Reading mutations in a minibinder against a DUF1508 domain-containing protein

The target is a DUF1508 domain-containing protein.

Target sequence: MLPIEEGINMAGKFEIYKDKKGEFRFRLKASNGQIILASEGYKTKQSCNNGITSVMKNAGSEKSFVTKETKTGSRFNMISRNKQVIGTSQTYKSKASRNNGIASVGRNAPGAKIDDTTA

Starting binder sequence: QRRLSPQQMFNIMMRLNDSGDSTPAEIAAAARELAREYGVDADRIEREYSKLDRGDRESALDVIAFYVDKIRELAAKQ

A model of the two together, with the target as the first chain:
């Protein structure tokens, strides 16, 4: 919705939630509400918050992203400094859209608020 | 060829991500349930999974992404 994009929304938002096995996960939403990165599970909330901080700090670095090509499209993983996968994107229909998704993580993650739905 | 709605596409992704499953066997079982819900042939998906290179299944997130992609692809062709 255009009104959401015109200033009702802040920069992107991280949401913390629990998965069905009780582990903590985060997802990054763009300002338009689209989920642009989904994390793996963390055993503690502290580890989950550390993952969010890592995304915020490294989202501007091209080295933080590993692209994957599939028969249905293109996607990316975000990796930590020690090369562990910390999040994955949806699959995009083109490399151009995938690159826009990477850029979107870079725009939305720094300064994003954290909505902890488990509190 | 049918199209999935944006919501259906995200629901498939979130169903597998939210499961908390971390091993290929656990993820495959969850994907089989989801494939059945969409009328998709899970055995076909498993045959394609067995052909993946190691780099395409290095992490639980890679495995989940494969199953999400295949369920979306096959559901859209029905």
């Amino acid at each position: 919705m255009l009104p959401i994009e015109e200033g009702i929304n802040m920069a992107g938002k991280f949401e913390i939630y629990k998965d069905k096995k009780g582990e903590f996960r985060f997802r990054l939403k763009a300002s338009n509400g689209q989920i642009i990165l989904a994390s793996e599970g963390y055993k503690t909330k502290q580890s989950c918050n550390n993952g969010i901080t890592s995304v915020m700090k490294n989202a501007g670095s091209e080295k933080s992203f590993v692209t994957k090509e599939t028969k249905t499209g293109s996607r990316f993983n975000m990796i930590s400094r020690n090369k562990q996968v910390i999040g994955t994107s949806q699959t995009y229909k083109s490399k151009a859209s995938r690159n826009n998704g990477i850029a979107s993580v870079g725009r939305n993650a720094p300064g994003a608020k954290i909505d902890d739905t488990t509190a | 060829q049918r199209r999935l709605s944006p919501q259906q596409m995200f629901n498939i992704m979130m169903r597998l991500n939210d499961s908390g499953d971390s091993t290929p066997a656990e993820i495959a079982a969850a994907a089989r349930e989801l494939a059945r819900e969409y009328g998709v042939d899970a055995d076909r998906i498993e045959r394609e999974y067995s052909k993946l290179d190691r780099g395409d299944r290095e992490s639980a997130l890679d495995v989940i992404a494969f199953y999400v992609d295949k369920i979306r692809e096959l559901a859209a062709k029905q």

Every structure and effect described here comes from a computer prediction, not from a measurement.

Q: Evaluate F to Y at binder position 10: is the prediction a better binder, a worse binder, or an equivalent one?

A: A worse binder, so the starting design remains the baseline. In helix 1, binder F10 only grazes target I35, and with tyrosine no reliable complex is predicted. The added hydroxyl may be poorly suited to this nonpolar neighbour.

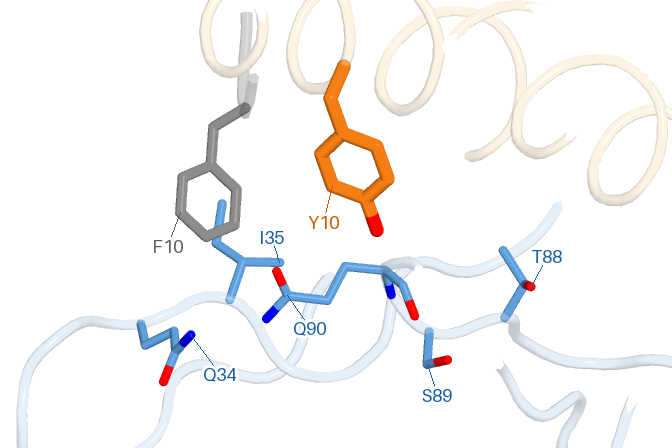
F to Y at position 10, laid onto the baseline pose, with the old side chain gray, the new one orange, and target residues including I35, S89 and Q90 blue. In every panel, a dashed line is a polar contact in that particular model; the description keeps to bonds found in a majority of the models.

Q: Should I expect D to N at position 21 to leave binding intact, or change it?

A: Expect it to stay about the same, and the baseline stands. Binder D21, in a loop, forms a salt bridge with target K21, whereas the neutral N21 just brushes target R25. Hydrogen bonds gained elsewhere may offset the loss: binder N17 to target R25 and the S39 backbone, and binder D69 to target T70.

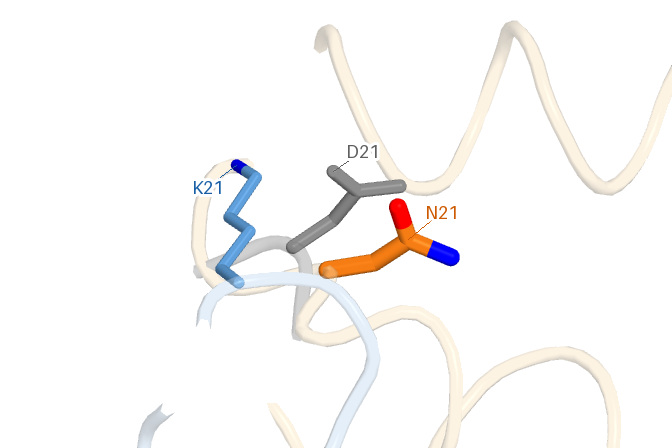
D to N at position 21, beside target K21.

Q: Is predicted binding worse or better with M to W at position 14?

A: Worse. Binder M14, in helix 1, rests against R27 on a target strand, while the tryptophan variant cannot be placed with confidence. Methionine is slim and flexible, and a rigid double ring probably does not fit the same space.

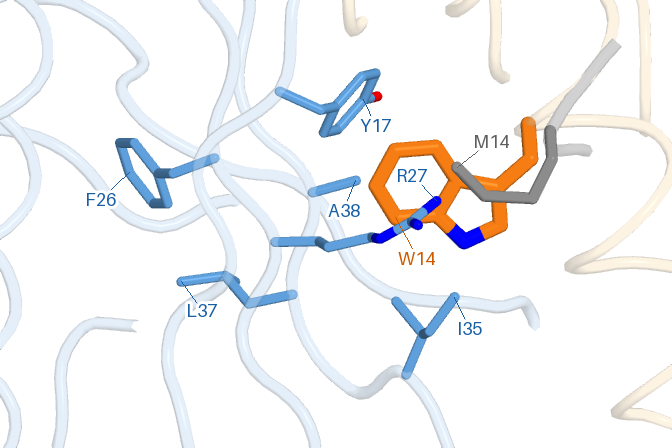
M to W at position 14, with target Y17, R27, I35 and A38.

Q: Is modelled complex formation favoured or disfavoured by G to E at position 20?

A: Disfavoured. Binder G20 lies in a loop that skims target D19, K21 and R25. With glutamate the docking becomes uncertain, perhaps because the loop needs glycine's small size or backbone freedom.

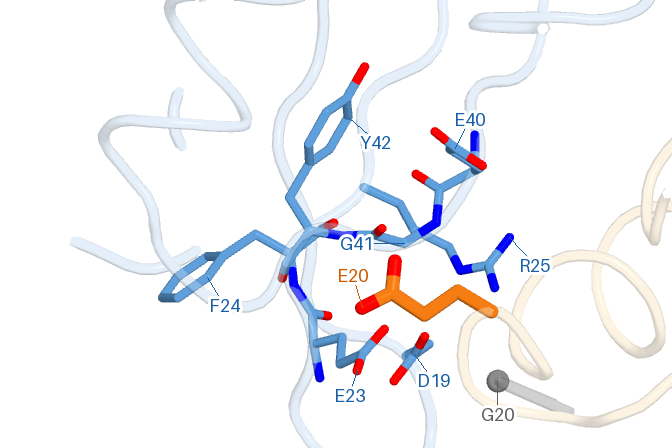
G to E at position 20, laid onto the baseline pose near target D19, E23, R25 and E40.

Q: Does E to R at position 73 hurt predicted binding?

A: Yes, it hurts. Binder E73, in helix 4, lies against target loop residue T72, and the arginine variant has no dependable bound arrangement. That contact alone does not explain the result, though reversing the charge beside a lysine-bearing target loop is a plausible cause.

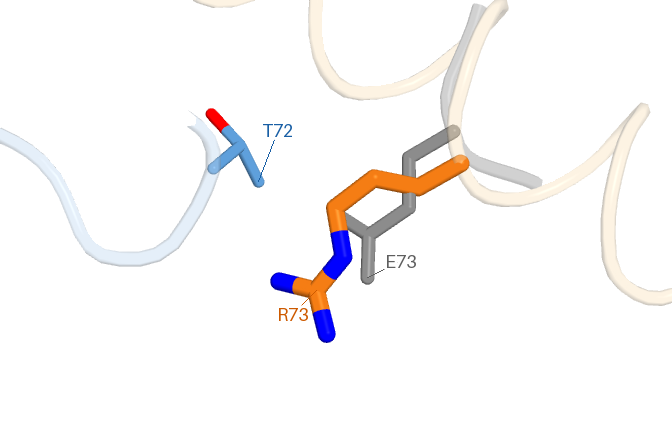
E to R at position 73, beside target T72.

Q: I only have budget for variants predicted to improve binding. Does D to S at position 62 qualify?

A: It doesn't; predicted binding goes down. From helix 4, binder D62 makes salt bridges with target K68 and R75 and a hydrogen bond to target N77. Serine is shorter and uncharged, which likely explains why no convincing complex forms at this positive patch.

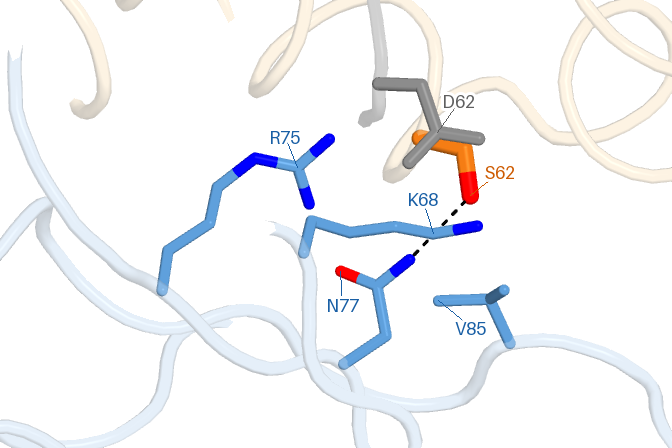
D to S at position 62, with target K68, R75 and N77.

Q: Evaluate D to S at position 69: better, worse, or equivalent in the prediction?

A: Worse. Binder D69, also in helix 4, sits against target T91 and hydrogen-bonds to it. With serine the binder's placement is unclear. Serine can hydrogen-bond too, but may lack the reach or charge needed here.

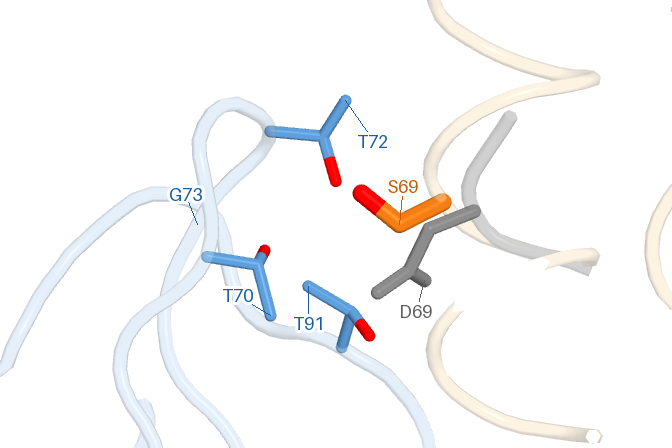
D to S at position 69, laid onto the baseline pose near target T70, T72 and T91.

Q: Should I expect D to Y at position 69 to leave binding intact, or change it?

A: Expect a change for the worse. The hydrogen bond from binder D69 to target T91 again gives way to an uncertain complex. Since both a small and a large hydroxyl side chain fall short, the target's threonines seem to prefer a compact carboxylate.

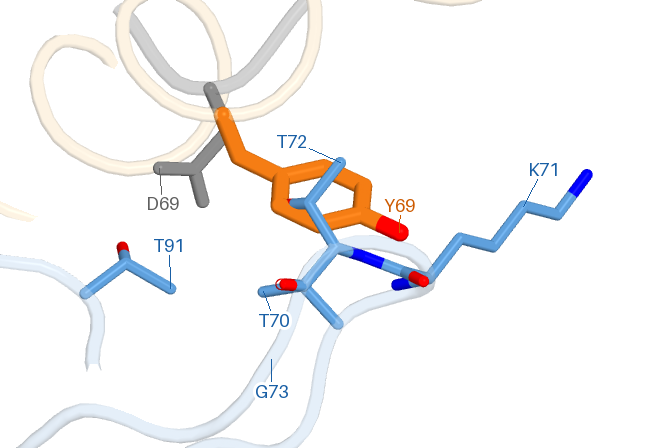
D to Y at position 69, laid onto the baseline pose near target T70, K71, T72 and T91.

Q: Is computed binding worse or better with D to L at position 18?

A: Worse. Binder D18, in helix 1, leans on target Y17 and hydrogen-bonds to it, while its backbone bonds to that of target K20. The leucine variant finds no trustworthy fit, which suggests that nonpolar contact cannot replace the side-chain hydrogen bond.

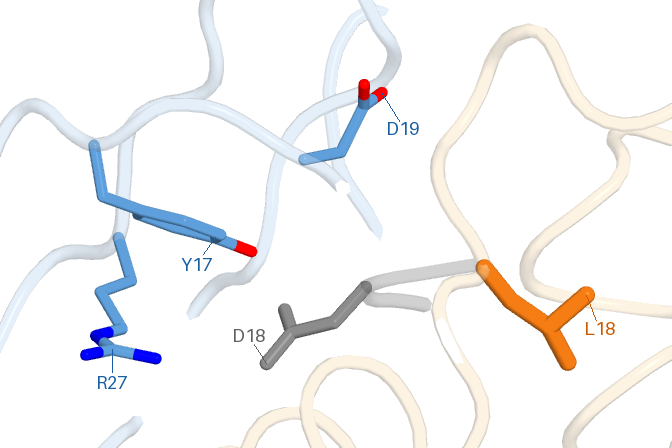
D to L at position 18, laid onto the baseline pose near target Y17, D19 and R27.

Q: Is predicted complex formation favoured or disfavoured by G to H at position 20?

A: Disfavoured. Binder G20 passes lightly over target D19, K21 and R25, and histidine, like glutamate, leaves the docking in doubt. The two differ in charge, so crowding or lost flexibility is the likelier shared cause.

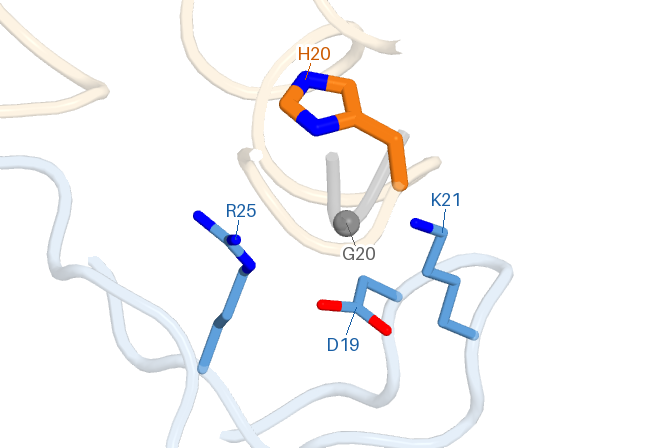
G to H at position 20, laid onto the baseline pose near target D19, K21 and R25.

Q: Does R to A at position 72 hurt modelled binding?

A: No, it helps greatly, and this variant becomes the baseline. Binder R72, in helix 4, only grazes target T91, and A72 only grazes target T72, but the whole binder shifts. Binder F10 now meets target S89, binder M14 meets target A38, and binder N17 gains a hydrogen bond to target R25, while binder D69 stops resting on target T91. The long, charged arginine may have been obstructing a better fit.

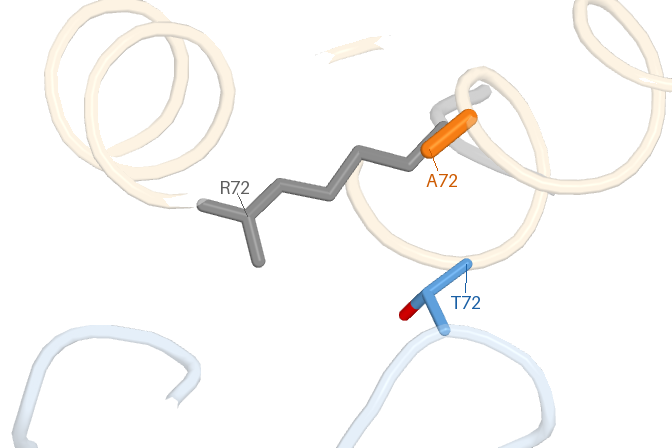
R to A at position 72, beside target T72, with the earlier binder laid onto the variant's pose.

Q: My budget still covers only predicted improvements. Does D to N at position 21 qualify on the baseline carrying A72?

A: It qualifies; predicted binding goes up, and N21 is carried forward. The binder trades this residue's salt bridge with target K21 for faint contact with target K21 and R25, so the contacts do not explain the gain. The same mutation made little difference in an earlier round: its effect depends on the rest of the design.

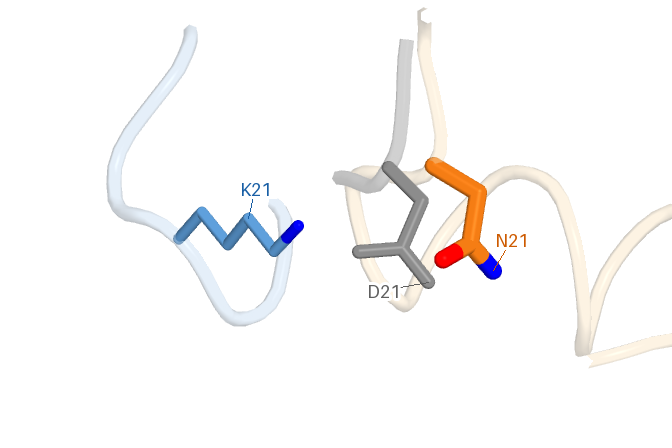
D to N at position 21, with target K21.

Q: Evaluate N to Y at position 17: a better, worse, or equivalent predicted binder?

A: A far worse one. Binder N17, in helix 1, hydrogen-bonds to target R25 through both backbone and side chain, and also to the backbone of target S39. With tyrosine no credible complex emerges, probably because the ring is too bulky to sit against these strands.

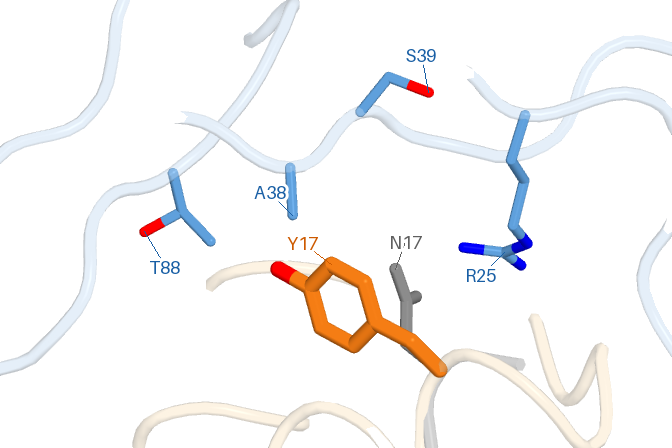
N to Y at position 17, with target R25, A38, S39 and T88.

Q: Should I expect N to I at position 17 to leave binding intact, or change it?

A: Expect a change for the better, and I17 joins the baseline. Isoleucine gives up the asparagine's hydrogen bonds and nestles against target R25, while binder N21 gains a hydrogen bond to target K21. Arginine has a nonpolar stem that can suit a compact hydrophobic partner. This suggests that tyrosine's problem is size or shape more than lost hydrogen bonds.

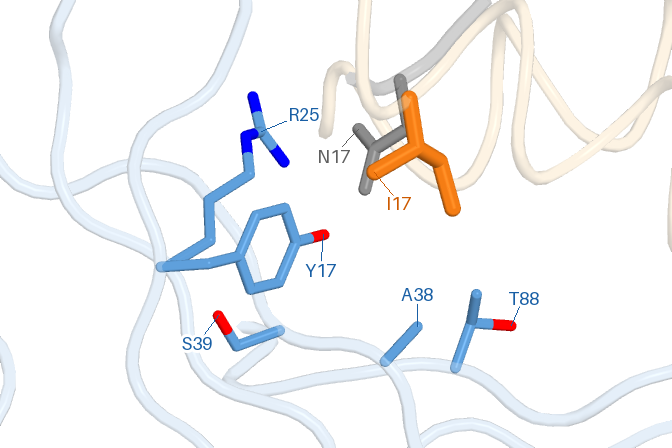
N to I at position 17, with target Y17, R25, A38 and S39.

Q: Is predicted binding worse or better with K to R at position 77?

A: Neither; it is about unchanged, and the baseline keeps its lysine. Binder K77, in helix 4, holds a positive charge near target K71. Arginine does the same, so any repulsion presumably remains.

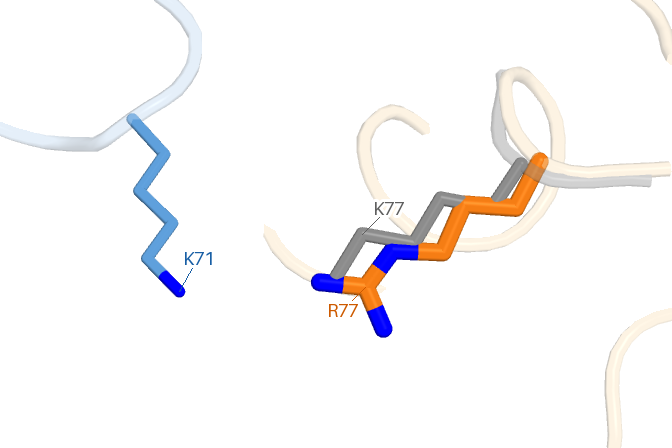
K to R at position 77, beside target K71.

Q: Is computed complex formation favoured or disfavoured by G to T at position 20?

A: Disfavoured, so glycine stays. Binder T20 keeps the same glancing contacts with target D19, K21 and R25, and binder N21 even settles against target K21. The contacts show no clear penalty, but a branched residue may strain a loop that suits glycine, in line with the other mutations here.

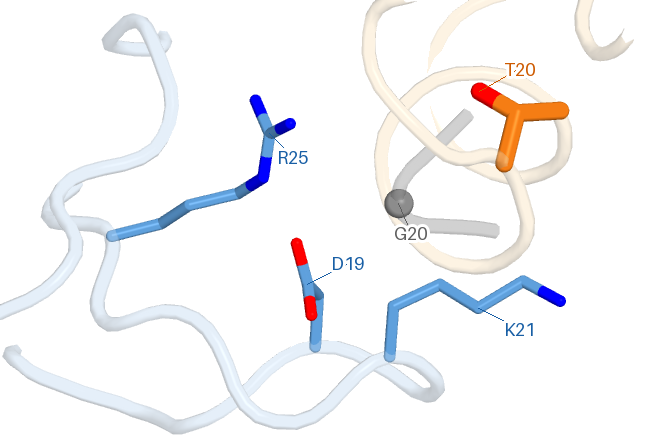
G to T at position 20, with target D19, K21 and R25.

Q: Does L to P at position 61 hurt predicted binding?

A: Yes, it hurts, and leucine stays. Binder L61, in helix 4, spreads across target S39, E40, G87 and T88, whereas proline rests only on target V85 and T88. Binder S59 loses its contact with target V85, and binder E73 its salt bridge with target K71. Gains from binder M13 to target S89 and Q90, and a salt bridge from binder D62 to target K68, do not compensate. Proline probably fills the site less well and may disturb the helix.

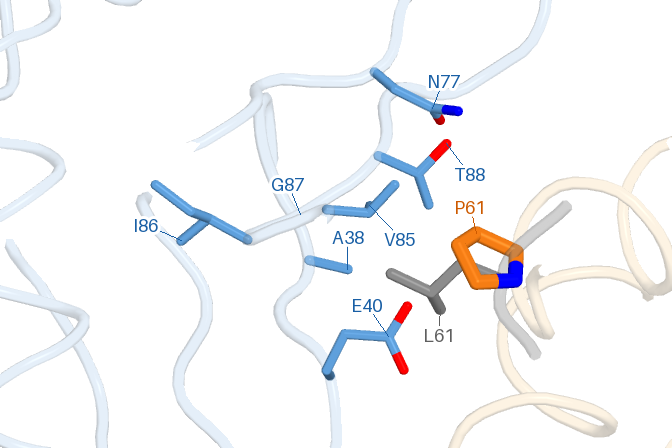
L to P at position 61, with target E40, V85, G87 and T88.

The best design overall carries R to A at position 72, D to N at position 21 and N to I at position 17, and is predicted to bind far better than the start.

Final binder sequence: QRRLSPQQMFNIMMRLIDSGNSTPAEIAAAARELAREYGVDADRIEREYSKLDRGDRESALDVIAFYVDKIAELAAKQ

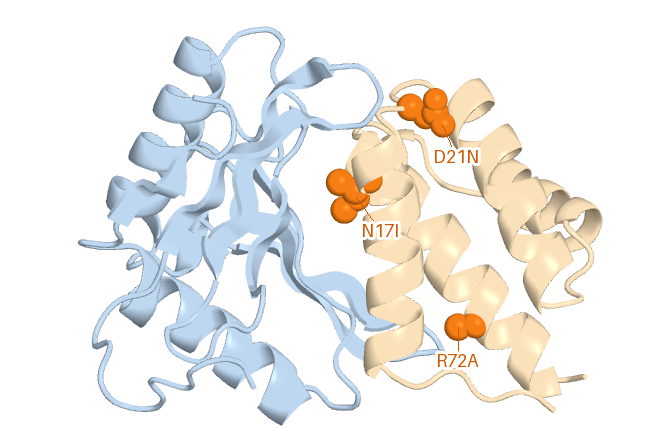
The whole final complex, with the target pale blue, the binder pale orange, and the side chains that differ from the start as orange spheres.

What does this target want from a binder? Along helix 1, the predictions favour hydrophobic side chains of the right size: F10 on target I35 and Q90, M14 on target A38, and I17 on target R25. Next to them, they favour binder D18 for its hydrogen bond to target Y17, glycine at position 20, and, with A72 present, a neutral N21 beside target K21.

Along helix 4, they favour leucine at position 61 lying across the target's strands, a small residue at position 72, and acidic side chains facing basic or hydroxyl partners. Binder D62 pairs with target R75 and N77, binder D69 with target T70, T72 and T91, and binder E73 with target K71. Salt bridges from binder E26 and D56 to target K21 and K68, respectively, also appear in the final model, though no round tests them.

The predictions argue against larger aromatic residues at positions 10, 14 and 17, replacing the glycine at position 20, proline at position 61, and giving up the acids at positions 18, 62, 69 and 73. Many of those mutations are tested only on the starting design, and position 21 shows that an answer can change with the baseline.